Interviewer: This site on molybdenum cofactor guanylyltransferase mixes acidic side chains, hydrophobic patches and exposed backbone. How does a nanobody cover the greasy parts while giving the polar groups partners to replace water?

The target is: MNAAFGQLGNDKVLGCVLAGGQSRRMGGGDKGLLDLGGKTMLETVLGRLTPQLPNVILNANGNPDRFSHLEFPVVPDPVGDYAGPLAGILAGLTYANDHLPHVSHVLSVAADTPFFPTALVSRFCQAVPADRPVIALASSSDKLHPVFGLWPVELRSDLFQWLETGQTGKVLAFVDRHDSVEVSFDVDTKTGLDPFFNVNRPDDLDILRKALSPHTT

The starting nanobody is: QVQLVESGGGSVQPGESLRLSCQASGRITSAIRMAWYRQAPGKQRELVARILYDGTTNYGDSAWGRFTISRDNTRNTVYLQMTSLNVEDTAVYYCNGKYLGPTPRNPSKDYWGRGTQVTVSS

The two are predicted to dock like this:
């Protein structure tokens, strides 16, 4: 009973964790390897994502051995200079096209957002039609989170050409060329934090660590 | 349905400035992009300026260096500041917005205002 609604199975989705965050672009260490209460941020992200998806890869440039303890494929950007998240999304689309013929969509996930919703995959799979390419993007608290998106593998060639012709690496400029839907998520009532709260500064880590504490005085 | 309402048009002399406003009935923070287009008599509608959700801006060739798109998310308003106007800028100016779709069956849509007339004459 596959009705005319979005009924994408999670077995058709590849998770792509964009592990080359802002720290890499600024010459610092990998943000995802920062400790968060006994586990790294990236370990926390993967622990949250893998129960939702059978297939997950990491997108990162440089020596993949720094992630070898995680035991996931590490896939570099397929194009030269990094111009934003679109290069990592293309890495996921290319990996799926080349290695996973049953996968029709890539779900991009940020490595700096360890408390993203546990319903992330199910909500995205319900949001897209099975029979045509539609991009889905996450939102919460009246903000878009374009790094959290569901991308049809069918769009791989268009994204490749977009980046090869020197077009902008801005996610929403590419999305503007295609059909898209919003997937809206509520604030987590247990933590009081937006589920897409991300780490950009050292103070943000302290906020997350405090949210993990059993209590305060 | 999103409604977009332009204002601030009028008649000015060459070299003068105008500021157009576009009031949206829906939140502009939910738009993929907001834009200004224009259409002169006998010509096709052309892009003047656009601003993406993340603040990235792009300008059409005729507007580059003279016009500035901006937004006020609190007022749900998009602006076009036009300077150094000349006769070739005479057109109806249209506000446009592209919003993410609410359901799988109704993906992203473009919405258009009715337009506001700008006339530059000596």
């Amino acid at each position: 009973m596959n009705a005319a609604f979005g009924q994408l199975g999670n077995d058709k989705v590849l998770g792509c964790v964009l592990a080359g965050g802002q720290s890499r672009r600024m010459g610092g260490g990998d943000k995802g390897l920062l400790d968060l209460g006994g586990k790294t941020m990236l370990e926390t992200v993967l622990g949250r994502l893998t129960p939702q998806l059978p297939n997950v890869i990491l997108n990162a440039n440089g020596n993949p051995d720094r992630f070898s303890h995680l035991e996931f494929p590490v896939v570099p950007d397929p194009v030269g200079d990094y111009a934003g998240p679109l290069a990592g999304i293309l890495a996921g689309l290319t990996y799926a096209n080349d290695h996973l013929p049953h996968v029709s969509h890539v779900l991009s996930v940020a490595a700096d957002t360890p408390f993203f919703p546990t319903a992330l995959v199910s909500r995205f799979c319900q949001a897209v039609p099975a029979d045509r390419p539609v991009i889905a993007l996450a939102s919460s608290s009246d903000k878009l989170h374009p790094v959290f998106g569901l991308w049809p593998v069918e769009l791989r060639s268009d994204l490749f050409q977009w980046l090869e012709t020197g077009q902008t690496g801005k996610v929403l400029a590419f999305v503007d060329r295609h059909d898209s839907v919003e997937v809206s998520f509520d604030v987590d009532t247990k933590t009081g934090l937006d589920p897409f709260f991300n780490v950009n500064r050292p103070d943000d880590l302290d906020i997350l660590r405090k949210a993990l504490s059993p209590h305060t005085t | 349905q999103v409604q977009l309402v332009e204002s601030g048009g009028g008649s000015v002399q060459p070299g003068e400035s105008l500021r157009l406003s576009c009031q949206a009935s829906g939140r502009i923070t939910s738009a993929i992009r907001m834009a200004w287009y224009r259409q002169a008599p006998g010509k096709q509608r052309e892009l003047v300026a656009r601003i993406l959700y993340d603040g990235t801006t792009n300008y059409g060739d005729s507007a580059w260096g003279r016009f500035t798109i901006s937004r006020d998310n609190t007022r749900n308003t998009v602006y076009l500041q036009m300077t150094s106007l000349n006769v070739e800028d005479t057109a109806v100016y249209y506000c446009n917005g592209k919003y993410l779709g609410p359901t799988p069956r109704n993906p992203s849509k473009d919405y258009w205002g009715r337009g506001t007339q700008v006339t530059v004459s000596s």

Designer: It begins with R33, R50 and K98 around the target's D176, CDR2 against target L144, L172 and A173, and CDR3 along the strand from S180 to E182. Numbering is sequential along each chain, and mutations are always in the nanobody. Every structure and binding outcome here is predicted, not measured. Each mutant is compared with the baseline, the best design so far.

Interviewer: Assume T29N and I32Q are introduced. Is binding predicted to drop?

Designer: Yes, sharply. In CDR1, T29 grazes target D142 and I32 rests against D176. The mutant has no reliable docked structure. Losing the isoleucine's hydrophobic bulk may matter, but the two effects can't be separated.

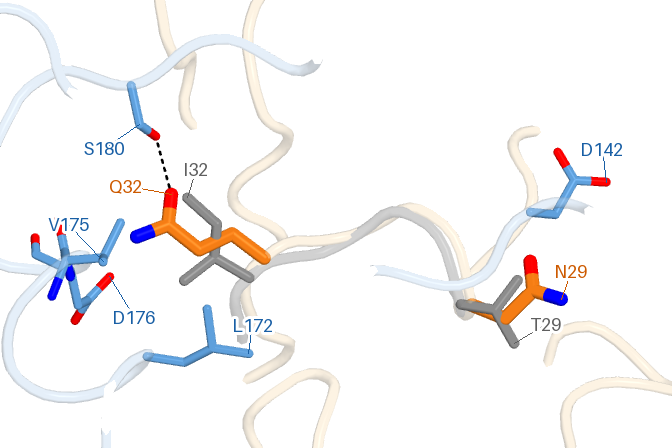
Nanobody mutations I32Q and T29N near target D142, V175 and D176, with old side chains gray, new ones orange and target residues blue. These views use one predicted model apiece and draw its polar contacts as dashes; the text counts only contacts that most of the models share.

Interviewer: I'm curious whether A31M, Y53V and G101R leave the target bound more firmly.

Designer: No, far less firmly in the prediction, with no convincing placement. A31 only brushes target L144, but Y53 lies against K143, L144 and L172 and hydrogen-bonds to the L144 backbone, which valine's side chain cannot do. G101 pairs its backbone with target S180 and E182. Any of these changes could be responsible.

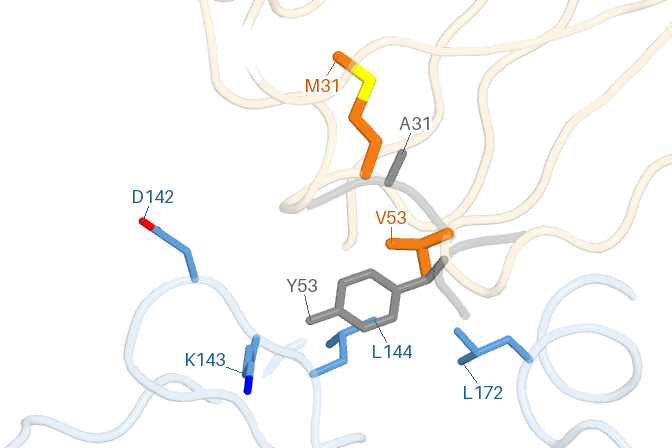
Y53V and A31M with target K143, L144 and L172.

Interviewer: Are T56S and L100R likely to make the binder stickier?

Designer: No, it is predicted to be much less sticky, and its position becomes uncertain. T56 in CDR2 hardly reaches target K170, whereas L100 in CDR3 nestles among L144, S180, V181 and E182. I suspect the charge placed in that partly hydrophobic spot, though it isn't tested alone.

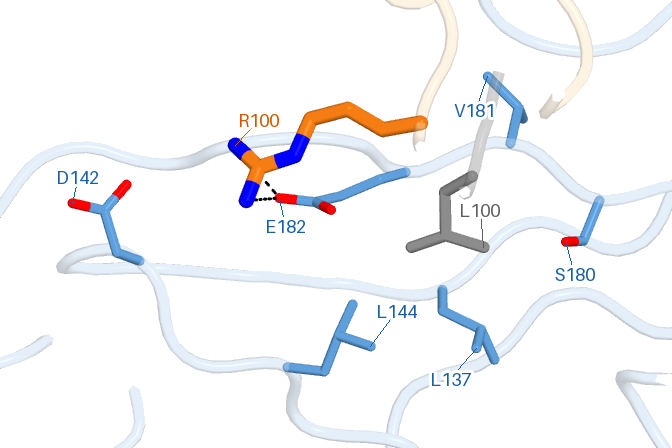
L100R with target L144, S180, V181 and E182.

Interviewer: Does T29S by itself reduce binding?

Designer: Yes, it reduces predicted binding. Serine lacks threonine's methyl group but grazes target D142 just the same, and the binder's L100 adds contact with target L137. The contacts don't explain the decline.

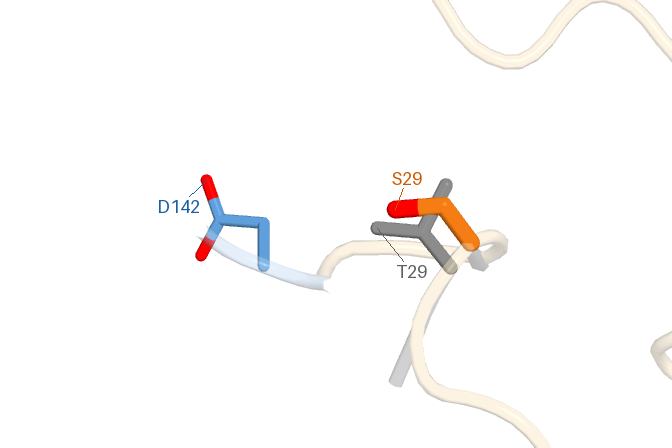
T29S beside target D142.

Interviewer: Is binding gained or reduced with R33S and L100E?

Designer: Greatly reduced, by prediction, and no dependable complex emerges. Serine cannot reproduce R33's salt bridge to target D176. Glutamate at 100 would put a negative charge beside target L144 and the acidic E182. Either could plausibly do harm.

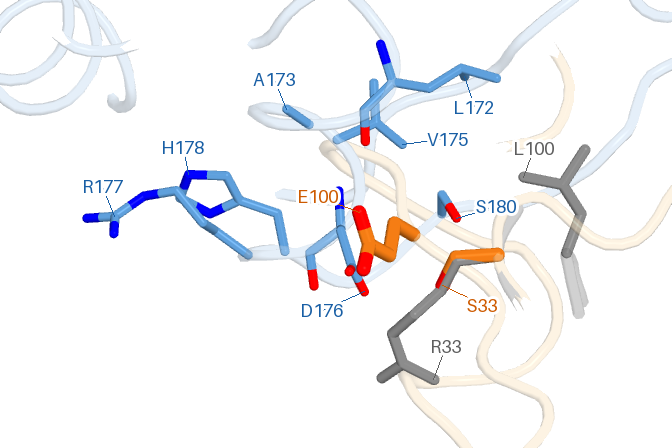
L100E and R33S overlaid on the baseline's pose, with target D176, H178 and S180.

Interviewer: Can you tell me whether L52N and Y53T improve or worsen binding?

Designer: They worsen it badly in the model, leaving the docking unresolved. L52 covers target A173, and Y53 reaches across L144 and L172. Small polar replacements probably leave this hydrophobic patch poorly covered.

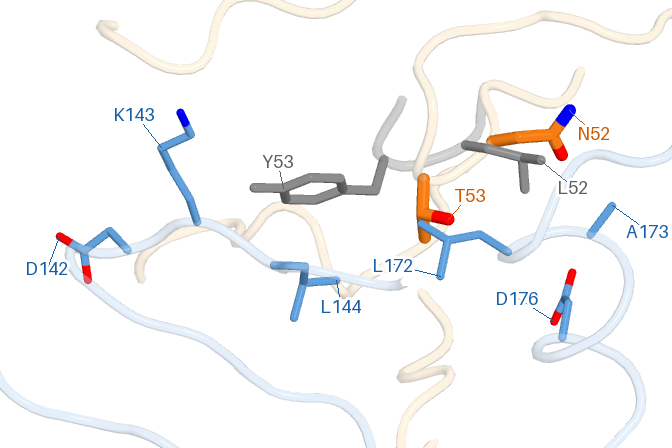
Y53T and L52N overlaid on the baseline's pose, with target L144, L172 and A173.

Interviewer: Suppose A31F, R50A and P104I go in. Is binding predicted to drop?

Designer: Yes, steeply, with no trustworthy arrangement to inspect. The mutant adds a large ring near target L144, removes R50's salt bridge to D176, and replaces the rigid proline resting on target A127 and V128. I can't apportion the loss.

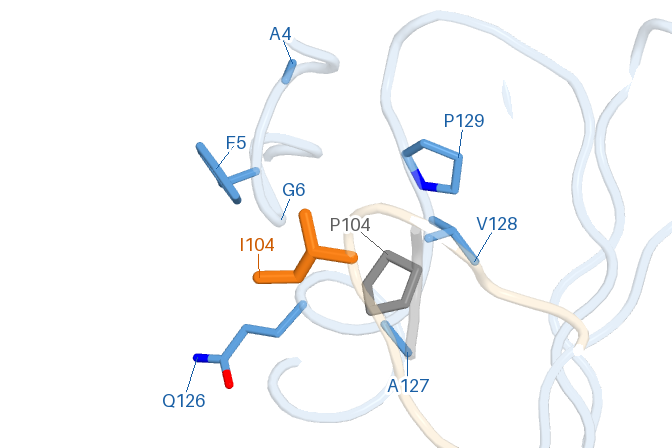
P104I with target A127, V128 and P129.

Interviewer: Would A31V leave the target bound more firmly than the baseline does?

Designer: Yes, far more firmly as modelled, and it becomes the baseline. Valine, like alanine, only brushes target L144, so direct contact doesn't explain it. Nearby, binder S30 gains a hydrogen bond to target E182, and T29 settles against D142 as R27 loses its packing there. The compact, branched side chain may help shape CDR1. Longer methionine and phenylalanine appear only alongside other mutations, so their own effects are unknown.

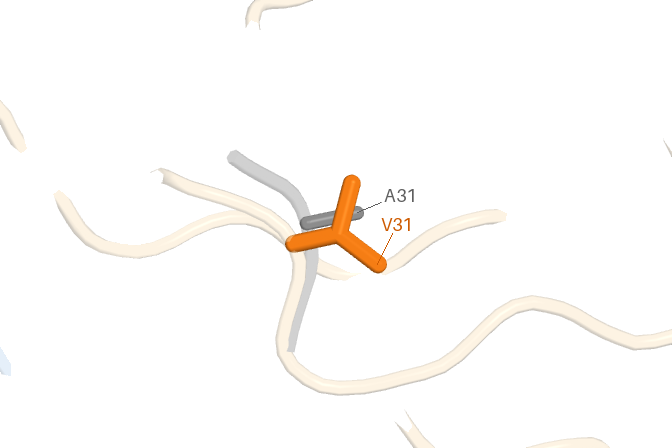
A31V, with no target residue close enough to be drawn.

Interviewer: Are R33T and P107I likely to make it stickier?

Designer: No, the predicted grip is far weaker, and the binder finds no clear seat. Threonine gives up the charge that R33 offers target D176, while isoleucine replaces the CDR3 proline lying against D179. Both lost pairing and altered loop shape are candidates.

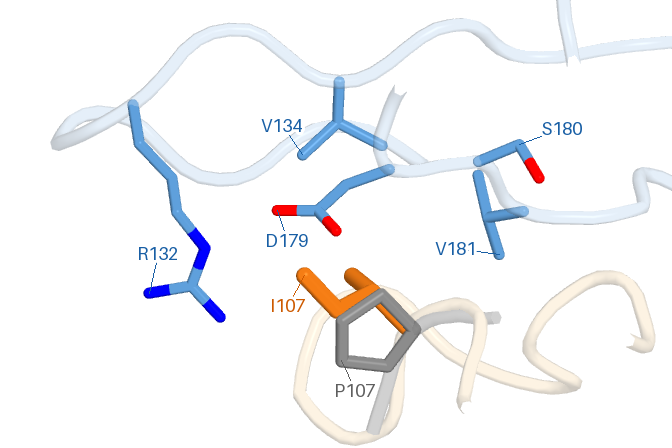
P107I with target D179, S180 and V181.

Interviewer: Does Y53F reduce binding?

Designer: Yes, the computed reduction is large. The ring still sits on target L144 and L172, but the hydrogen bond to the L144 backbone disappears, as does one from binder S108 to target S180. Since only a hydroxyl is removed, I infer that hydrophobic contact alone isn't enough here. A backbone group shielded from water needs a partner.

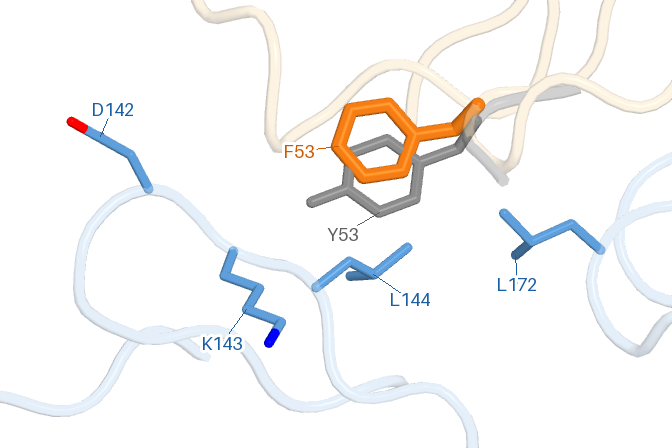
Y53F with target L144 and L172.

Interviewer: Is binding gained or reduced with P104L?

Designer: Reduced, the prediction says. Leucine keeps contact with target A127 and V128 and the backbone hydrogen bond to R132, but loses P129. Proline's ring may fit this surface better, or help hold CDR3 in shape.

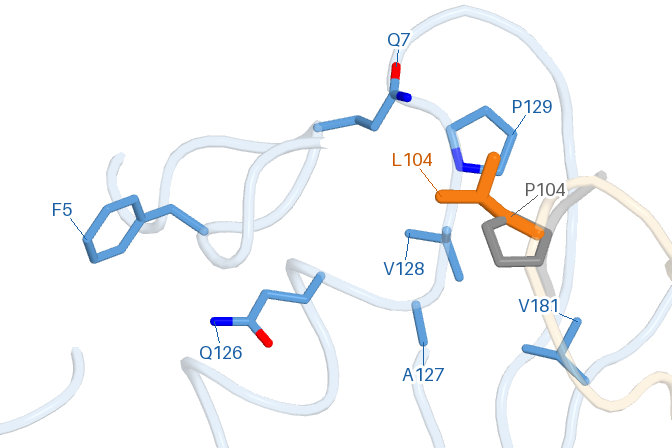
P104L with target A127, V128 and P129.

Interviewer: Does R33N improve or worsen binding?

Designer: It worsens predicted binding severely. Asparagine still hydrogen-bonds to target D176, but arginine's salt bridge and packing are gone. This suggests that D176 needs a long, positive partner, consistent with the mutants carrying serine or threonine here.

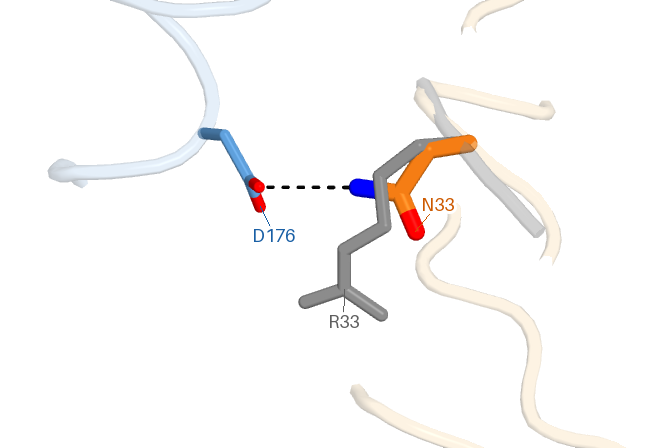
R33N beside target D176.

Interviewer: Assume S30V, P102N and T103S are introduced. Is binding predicted to drop?

Designer: No, it is predicted to stay about level, so they aren't kept. V30 trades serine's hydrogen bond to target E182 for a backbone one, plus packing on L144 and E182, while binder T29 loses its packing on D142. Positions 102 and 103 only skim the target before and after. Gains and losses may cancel.

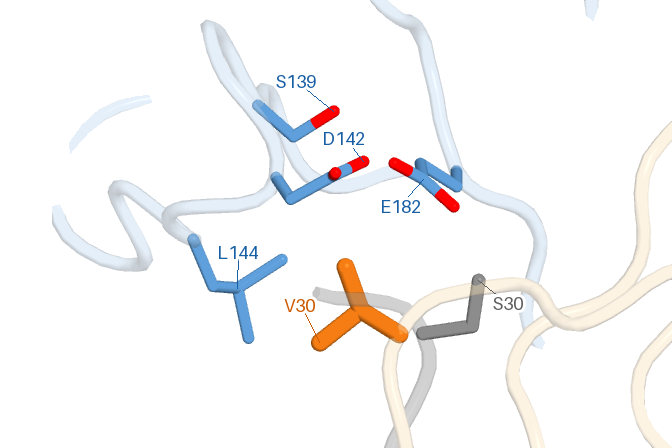
S30V with target D142, L144 and E182.

Interviewer: I'd appreciate your view on whether G101L holds the target more firmly.

Designer: No, much less firmly in the model. Glycine makes backbone hydrogen bonds with target S180 and E182, and leucine keeps only the E182 link. Binder T29, P104 and S108 also lose contacts. A side chain probably crowds the close pairing of CDR3 with the target strand.

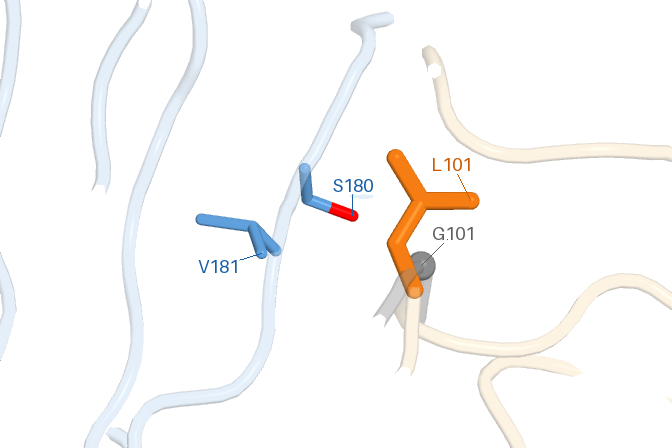
G101L with target S180 and V181.

Interviewer: Is T29S together with P102S likely to make the binder stickier?

Designer: Yes, it is predicted to be stickier, and both join the baseline. S29 keeps threonine's contacts with target D142, K143 and E182, adds side-chain and backbone hydrogen bonds to D142, and reaches L144. Binder I28 also engages D142, and I32 shifts from target D176 to V175. S102, like the proline, makes only glancing contact. T29S alone is unfavorable in the starting design, so the difference could come from V31, from S102 or from the combination.

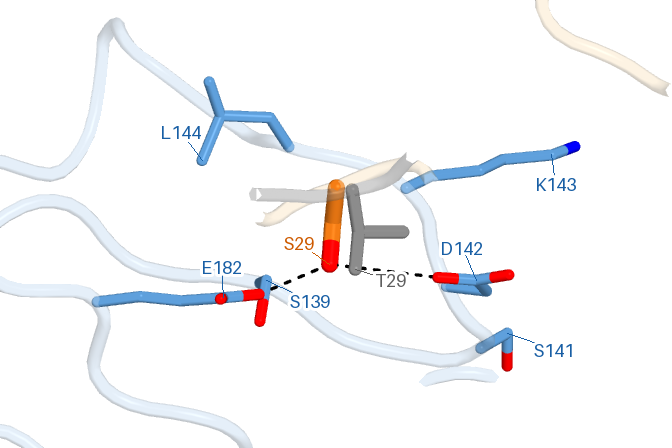
T29S with target D142, K143, L144 and E182.

Interviewer: Do L52F, T56V and R105Y reduce binding?

Designer: No, they increase predicted binding, and all are carried forward. F52 covers target L172, A173 and D176, as leucine does. V56 turns a faint touch on K170 into real packing, and Y105 lies against target A3 and P129, where arginine only skirts F5 and R132. Binder I32, R33 and K98 each give up a contact. Better nonpolar coverage may outweigh that, but no single mutation can be credited.

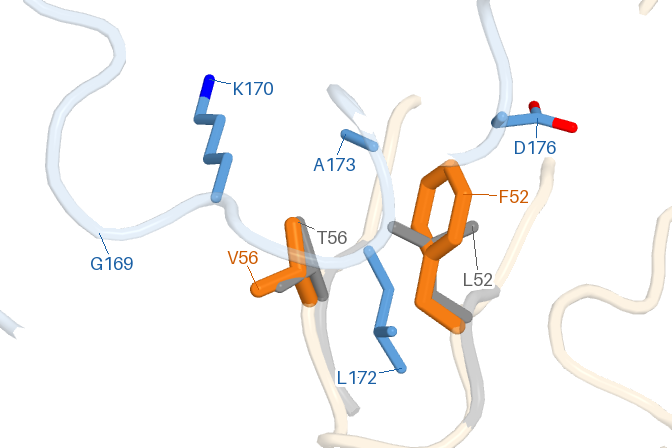
L52F and T56V with target K170, L172, A173 and D176.

Interviewer: Is binding gained or reduced with G101V?

Designer: Heavily reduced, as computed. The backbone bond to target E182 survives, but the one to S180 is lost. Binder I28, S29 and S108 shed some packing, although R33 regains it on target D176. Even a shorter side chain than leucine's seems to disturb the strand pairing.

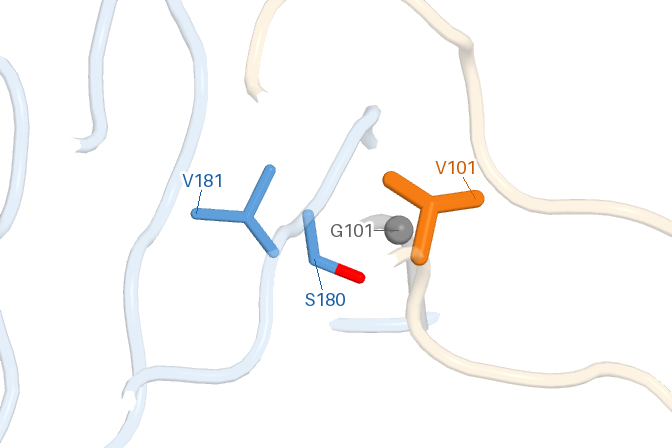
G101V with target S180 and V181.

Interviewer: Can you tell me whether G101L improves or worsens binding on this baseline?

Designer: It worsens it greatly in the prediction. Again the backbone link to target S180 goes, and binder S108 loses a hydrogen bond and packing there. Added contacts from binder I32, R33 and P107 don't compensate. Glycine's lack of a side chain appears to matter on both backgrounds.

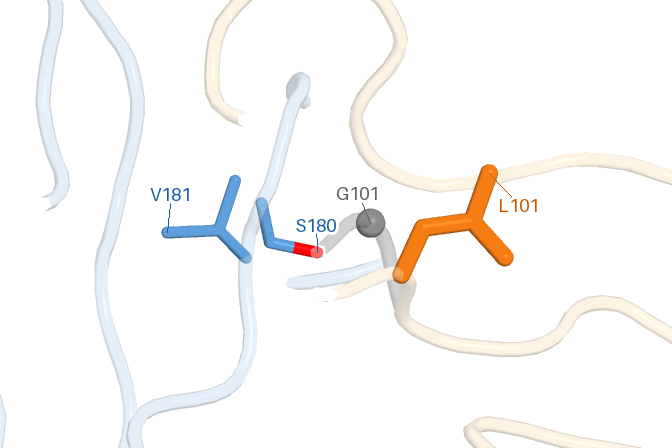
G101L on the updated baseline, with target S180 and V181.

Interviewer: Which design comes out best overall?

Designer: The one carrying T29S, A31V, L52F, T56V, P102S and R105Y. Its interface is modelled with confidence, and it is predicted to bind far better than the start.

Its sequence is: QVQLVESGGGSVQPGESLRLSCQASGRISSVIRMAWYRQAPGKQRELVARIFYDGVTNYGDSAWGRFTISRDNTRNTVYLQMTSLNVEDTAVYYCNGKYLGSTPYNPSKDYWGRGTQVTVSS

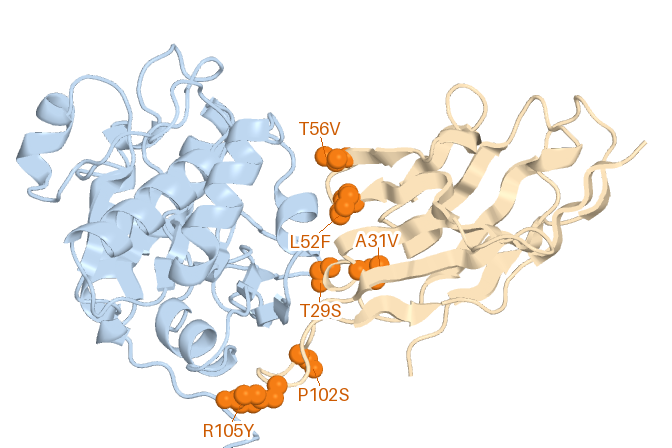
The final complex, with the target pale blue, the binder pale orange and side chains that differ from the start as orange spheres.

Interviewer: So what does this target want from a binder?

Designer: The predictions favor specific polar partners framed by nonpolar packing. Single mutations support glycine at binder position 101 for pairing with the target's S180 to E182 strand, tyrosine at 53 for the L144 backbone, and arginine at 33 for D176. They also favor valine over alanine at 31, and proline over leucine at 104.

The best model adds K98 against target D176, L100 between L144 and the strand, and S108 bonded to S180, though none is tested alone. Small hydroxyl side chains at 29 and 30 meet target D142 and E182, with serine's value at 29 depending on context. Aromatic residues at 52 and 105 and valine at 56 are favored as a group.

The predictions argue against bulk at 101, removing the hydroxyl at 53 and neutralizing 33. Less certainly, they discourage charge at 100 and small polar residues across 52 and 53.